User: A phenylalanine on a helix of gluconokinase marks the site facing this 63-residue minibinder.

The target sequence is: MIILLMGVQGSGKTTVGKALAARLGWDFRDADEFHPAANKAKMAAGIPLTDEDREPWLQAIRAAMDRANAEHRNLVVTCSALKETYRQQLAAPNTTLVWLKGDQQLIASRLALREHHFAKSNLLASQFADLEEPQGAVAIDIHQTVEAIVDEIIRRLQINA

The starting binder, our first baseline, is: QRFPGGFSFEELMEIWREYPQWNDYFSEEEFEELVRDYMEDEDSDDFEDLFEDLRIEARRRRR

Structure prediction before any mutation:
Amino acid sequence: MIILLMGVQGSGKTTVGKALAARLGWDFRDADEFHPAANKAKMAAGIPLTDEDREPWLQAIRAAMDRANAEHRNLVVTCSALKETYRQQLAAPNTTLVWLKGDQQLIASRLALREHHFAKSNLLASQFADLEEPQGAVAIDIHQTVEAIVDEIIRRLQINA
Amino acid sequence: QRFPGGFSFEELMEIWREYPQWNDYFSEEEFEELVRDYMEDEDSDDFEDLFEDLRIEARRRRR
């Protein structure tokens, strides 16, 4: 089984993903680790990635999901996956899409608790504008503790933990 | 401690040293604090988000 956790920045993808994988004894993979060197070079140079830049990145994530299925391994993978076209590329067999859903005000308040220099950045607003809400996802409200979110994912996906 | 997402802390500081688009707008100490906060924040681990936040803030400081 593969669980794909999606959501905007500050939705808790990594925190929930690591806690969920630890609870289940599953492998954990972050989509960020799949960027090719060319994408990392663009990020370092302050150049935004294009859809063409994301194509080999999405292919690498999908390949890791397909390997997990072929090896009968369970996997938690995190990816923002804000657009339907990205999610379609990641729609591997035995994969459940889980959406860590929160309103912008809640997530902004969480981000404001970080070291204060980025509290006023508008990236969150742009990510909400880019978000194409998934129609077939298991939507989980993030206005609860990490442990409650993990418990709800396990319950709704009917995982024997 | 390894940082998630494929950049090490050392690589990020070298990026700051190498690129004026970062070192013109963030002191070394400030950039180090931002990177450590981003990498240790359990709610955010996406390097694309880090660099987009940095780019937006640098643009705000130019204005």

What do I15M and D45R do?

Advisor: Every structure and binding outcome here is computed, not measured. Binder Ile15 rests on target Ala44, and binder Asp45 grazes target Asp32. Computed binding goes down. Met15 keeps its contact and Arg45 hydrogen-bonds to target Gln9, but a positive charge may sit poorly near target Arg114 and Lys120.

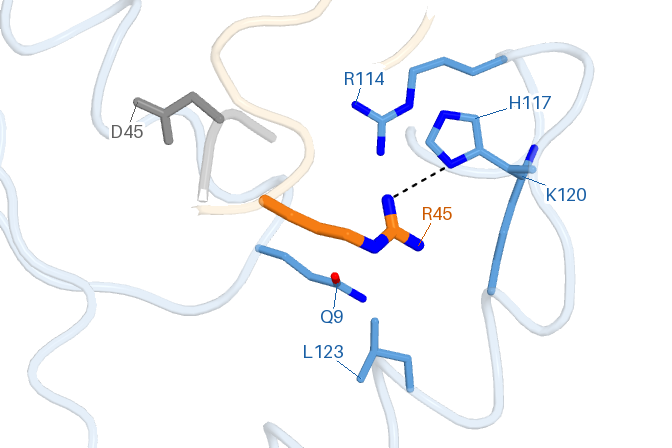
D45R near target Gln9, Arg114 and Lys120, with the old binder overlaid on the new pose, the old side chain gray, the new orange and target residues blue. Throughout, dashed lines are the polar contacts of just the one model drawn; the description keeps to bonds found in a majority of the models.

User: What about D41Q with F47Y?

Advisor: Binder Asp41 forms a salt bridge with target Arg114, while binder Phe47 packs against target Asp32 and bonds to it through the backbone. Computed binding is about unchanged. Tyr47 preserves those contacts and Gln41 only brushes Arg114, so that bridge seems dispensable.

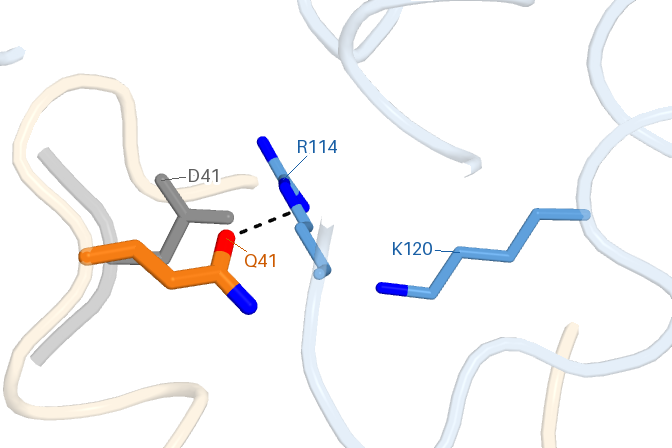
D41Q beside target Arg114 and Lys120.

User: And F26Q with D43Q?

Advisor: Binder Phe26 lies against target Phe118; binder Asp43 touches target Gly10 and hydrogen-bonds to Thr15. This mutant is a far poorer predicted binder. No reliable pose emerges, though losing both aromatic packing and a short polar anchor could explain the drop.

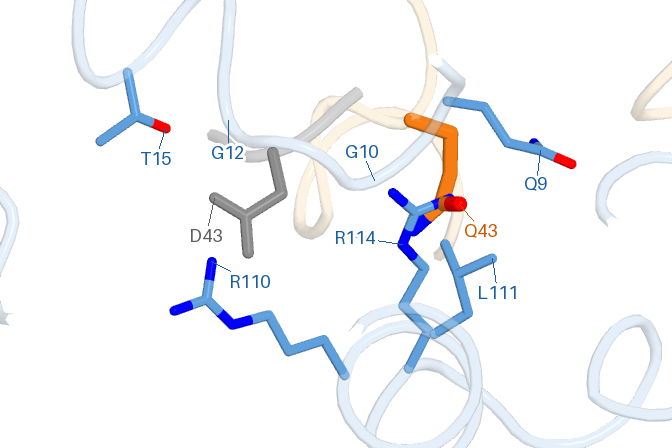
D43Q overlaid on the baseline pose, near target Gly10, Gly12 and Thr15.

User: How do Y38N and D53N fare?

Advisor: Binder Tyr38 grazes target Gln9, and binder Asp53 sits against target Leu123. The modelled interaction stays about level. Asn38 has no lasting contact, while Asn53 keeps Leu123 and hydrogen-bonds to Gln9, apparently for no net gain.

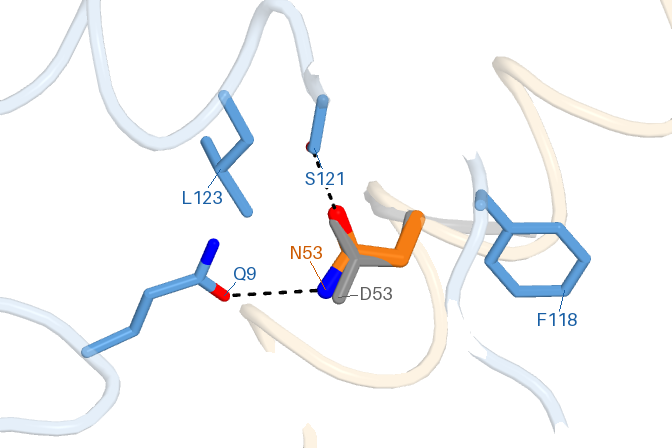
D53N beside target Gln9, Phe118 and Leu123.

User: What happens with W22S and E57N?

Advisor: Binder Trp22 hydrogen-bonds to the target's Ala44 backbone and covers its Gly46; binder Glu57 touches target Phe118. Computed binding goes down sharply. The binder cannot be placed with confidence. Serine is probably too small to replace the indole ring, although E57N may contribute.

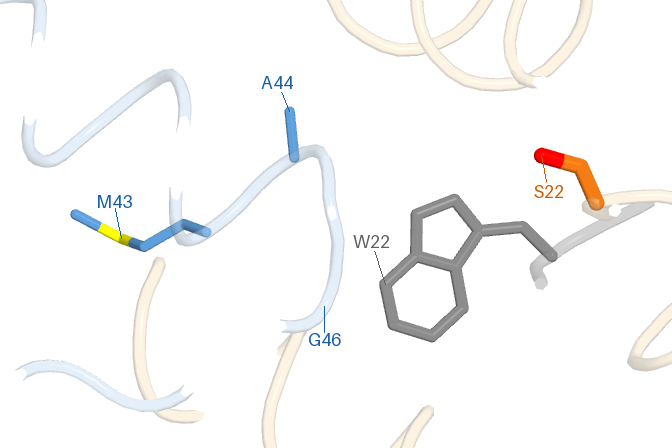
W22S overlaid on the baseline pose, near target Met43, Ala44 and Gly46.

User: And F7Y with R55V?

Advisor: Binder Phe7 leans on target Lys40, and binder Arg55 on target Pro48. The pair is expected to hurt. Tyr7 adds a bond to the Lys40 backbone and touches target Ala44, while Val55 meets target Gly46 instead of Pro48. Losing arginine's reach may outweigh the additions.

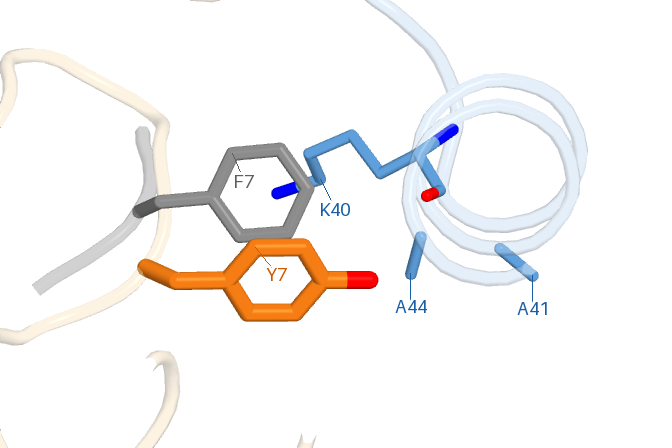
F7Y beside target Lys40, Ala41 and Ala44.

User: What about G6W and W22H?

Advisor: The binder's Gly6 backbone bonds to target Lys40, and its Trp22 engages target Ala44 and Gly46. The modelled interaction gets much weaker. Without a dependable pose the cause is uncertain: the loop may need glycine's flexibility, or histidine may cover too little surface.

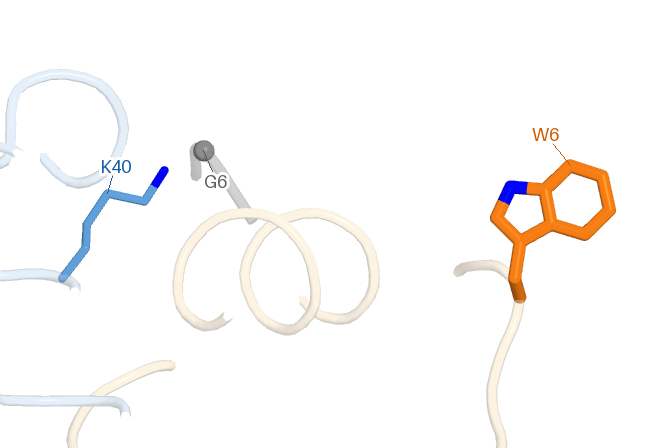
G6W overlaid on the baseline pose, near target Lys40.

User: What do Y19N and D46S do?

Advisor: Binder Tyr19 lies over target Ala44 and Ala45, and binder Asp46 sits against target Asp32. Computed binding goes up, making this mutant the baseline. Both new residues only skim the target, while binder Trp22 gains packing on Ala44 and binder Asp45 bridges to target Arg114. Relieving repulsion between Asp46 and Asp32 is a plausible reason, though neither substitution is tested alone.

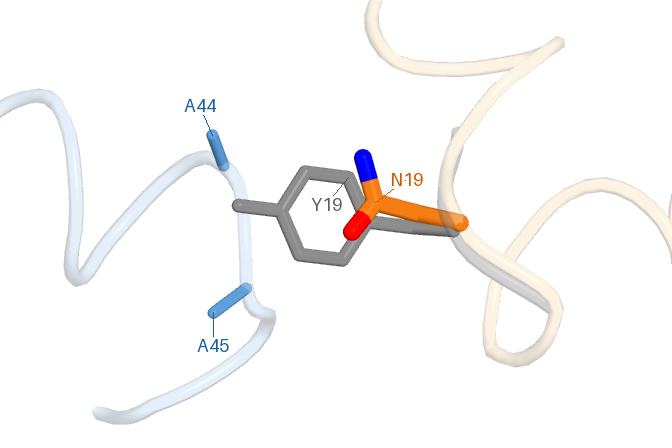
Y19N beside target Ala44 and Ala45.

User: How about L34W with D49Y?

Advisor: Binder Leu34 touches target His117 and Phe118; binder Asp49 touches target Leu123 and hydrogen-bonds to Gln127. The result is a much poorer predicted binder. The pose shifts, Trp34 loses His117, and Tyr49 packs against target Gln9, Leu123 and Gln127 without the hydrogen bond. The larger rings may displace the binder's helices.

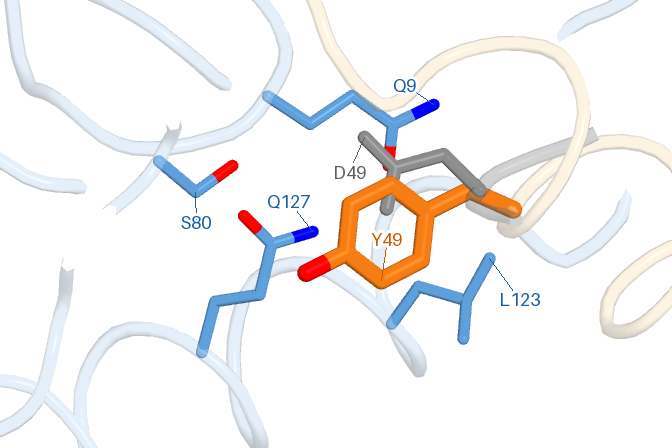
D49Y among target Gln9, Leu123 and Gln127.

User: And W22F with D45Y?

Advisor: Binder Trp22 bonds to the target's Ala44 backbone; binder Asp45 now bonds to target Gln9 and pairs with Arg114 and Lys120. Computed binding goes down steeply. Phe22, lacking the indole NH, makes only faint contact. Tyr45 touches target Gln9 and Leu111 and hydrogen-bonds to Arg114, but cannot form salt bridges. Either loss could matter.

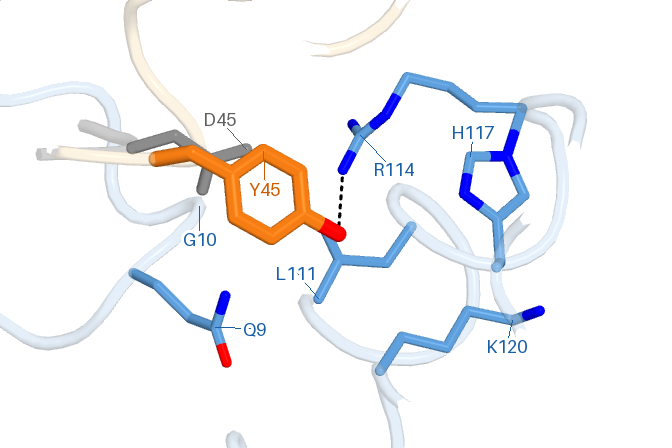
D45Y among target Gln9, Leu111, Arg114 and Lys120.

User: What about D43Y and S44R?

Advisor: Binder Asp43 bonds to target Gly10 and Thr15, while binder Ser44 grazes target Gln9, Gly10 and Thr14. The modelled interaction gets weaker. Tyr43 trades those bonds for packing on target Arg110, and Arg44 approaches target Lys18, suggesting lost anchoring plus charge repulsion.

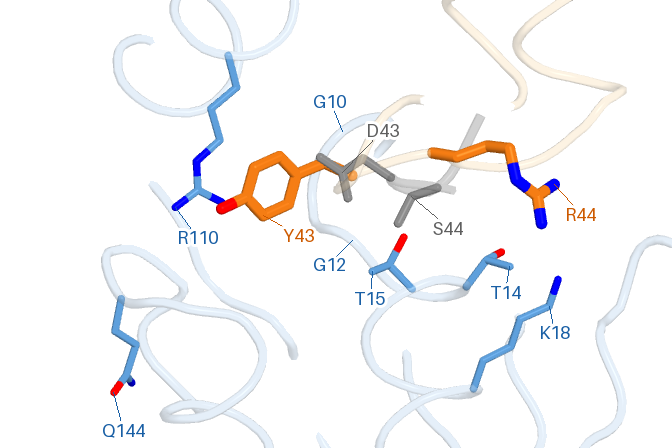
D43Y and S44R near target Gly10, Thr15, Lys18 and Arg110.

User: How do P4R and R55H fare?

Advisor: Binder Pro4 brushes target Glu33, and binder Arg55 spans target Gly46 and Pro48. These substitutions are expected to hurt considerably. Arg4 bonds to target Thr14, and His55 bonds to the Gly46 backbone but leaves Pro48. Shorter reach at 55 or a loop loosened by losing proline may be responsible.

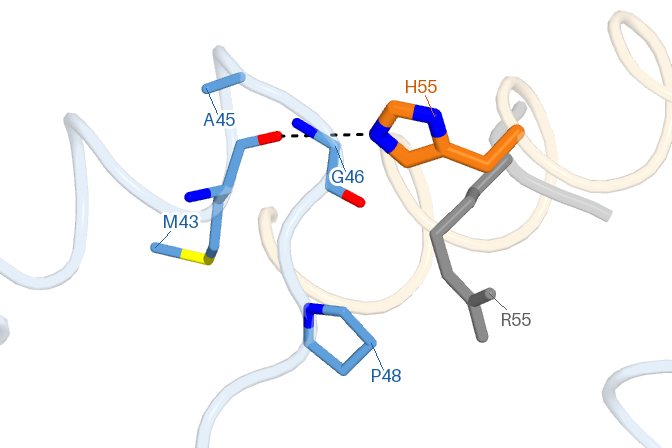
R55H beside target Gly46 and Pro48.

User: And I15L with Q21Y?

Advisor: Binder Ile15 touches target Ala44; binder Gln21 lies against target Ala45 and bonds to its backbone. Computed binding goes down. Leu15 retains Ala44, Tyr21 moves onto target Gly46, and binder Asp45 loses its bridge to target Arg114. Either new shape may fit this surface less well.

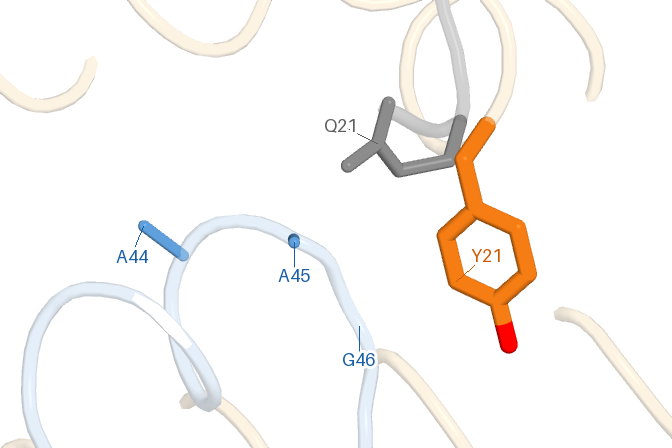
Q21Y beside target Ala44, Ala45 and Gly46.

User: What about Q21V with R62M?

Advisor: Binder Gln21 has that bond to target Ala45, and binder Arg62 has no consistent contact. This mutant is a better predicted binder and becomes the baseline. Val21 packs against target Ala45 and Gly46, while Met62 stays off the interface. A compact nonpolar group may suit these small residues, but an indirect effect of R62M remains possible.

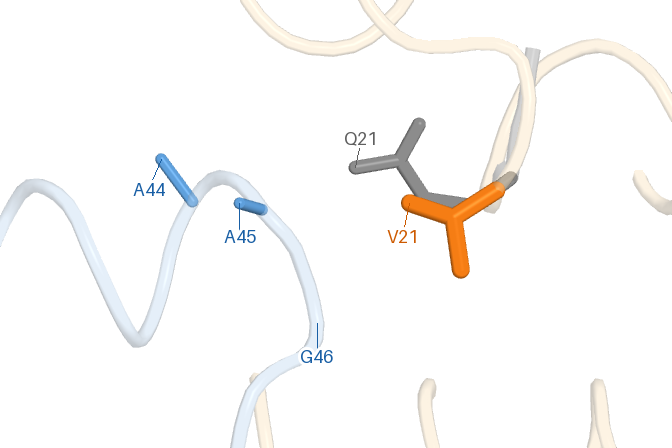
Q21V beside target Ala44, Ala45 and Gly46.

User: What do I15T and E42P do?

Advisor: Binder Ile15 rests on target Ala44, and the binder's Glu42 backbone bonds to target Thr15. The modelled interaction gets weaker. Both contacts survive, so they leave the decline unexplained.

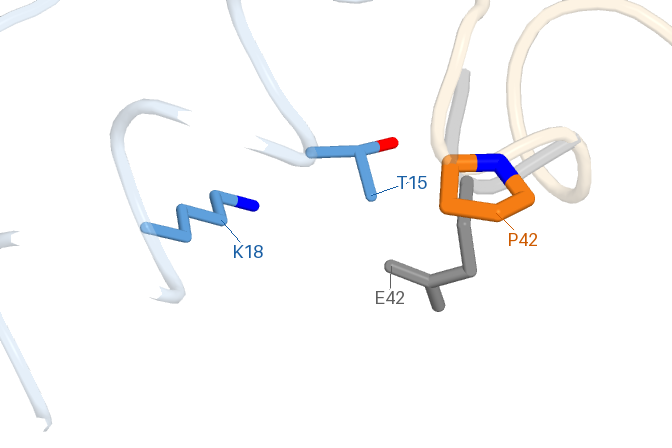
E42P beside target Thr15 and Lys18.

User: And D45E with F47P?

Advisor: Here binder Asp45 bonds to the target's Gly10 backbone, and binder Phe47 touches target Asp32, His35, Lys40 and Met43. The pair is expected to hurt. Glu45 bridges to target Lys13, while Pro47 keeps Asp32 and Met43 but loses the backbone bond to Asp32. Proline's missing NH or glutamate's extra length may disturb the loop and the start of the following helix.

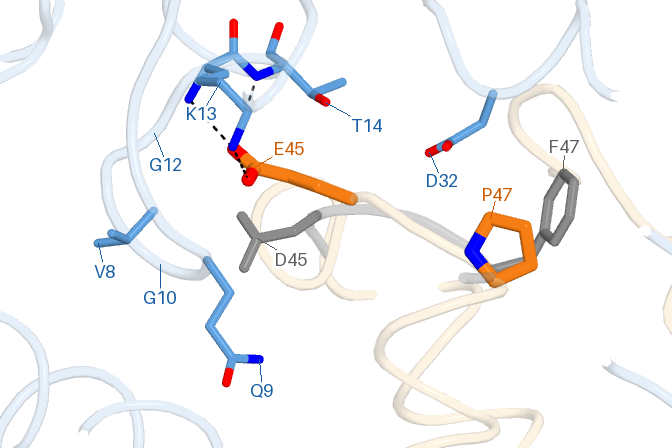
D45E and F47P near target Gly10, Lys13 and Asp32.

User: How about F7M with F47E?

Advisor: Binder Phe7 leans on target Lys40, and binder Phe47 has the contacts just described. Computed binding goes up, giving a new baseline. Met7 keeps Lys40, while Glu47 only skims target Asp32 and Lys40. Binder Glu42 switches from target Thr15 to Thr14 and bridges to target Lys18. That rearrangement may help, since the substituted residues' own contacts do not explain the gain.

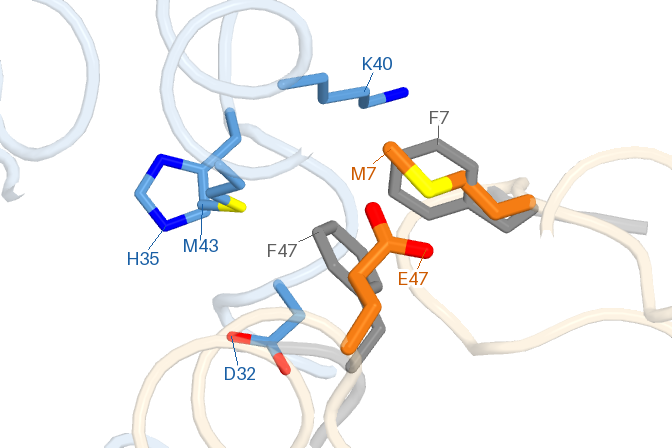
F47E and F7M near target Asp32, His35, Lys40 and Met43.

User: Which design comes out best overall?

Advisor: The one carrying F7M, Y19N, Q21V, D46S, F47E and R62M is a far better predicted binder than the start, with a confidently modelled interface.

Its sequence is: QRFPGGMSFEELMEIWRENPVWNDYFSEEEFEELVRDYMEDEDSDSEEDLFEDLRIEARRRMR

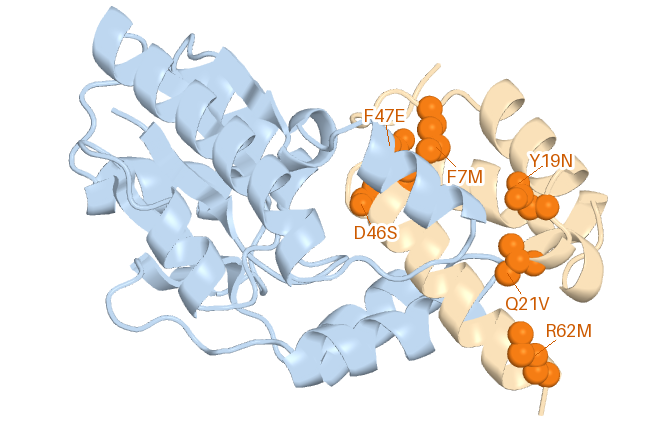
The final complex, with the target pale blue, the binder pale orange and side chains differing from the start as orange spheres.

User: What does this target want from a binder?

Advisor: The substitutions come in pairs, so each preference is an inference. The predictions favor binder Trp22, whose large ring and NH suit target Ala44 and Gly46, supported by Ile15, a compact Val21 and a long Arg55 reaching target Pro48. They favor short acidic side chains at binder positions 43 and 45, with Asp43 bonding along the target's Gly10 to Thr15 stretch, and a small neutral residue at 46 beside target Asp32. Binder Phe26, Leu34 and Asp49 remain against the target's Phe118 to Gln127 region, providing aromatic packing, a modest nonpolar contact and a hydrogen bond.

The predictions argue against shrinking binder Trp22 or Arg55, putting bulky rings at 21, 34, 43, 45 or 49, adding positive charge at 44 or 45, and introducing proline at 42 or 47.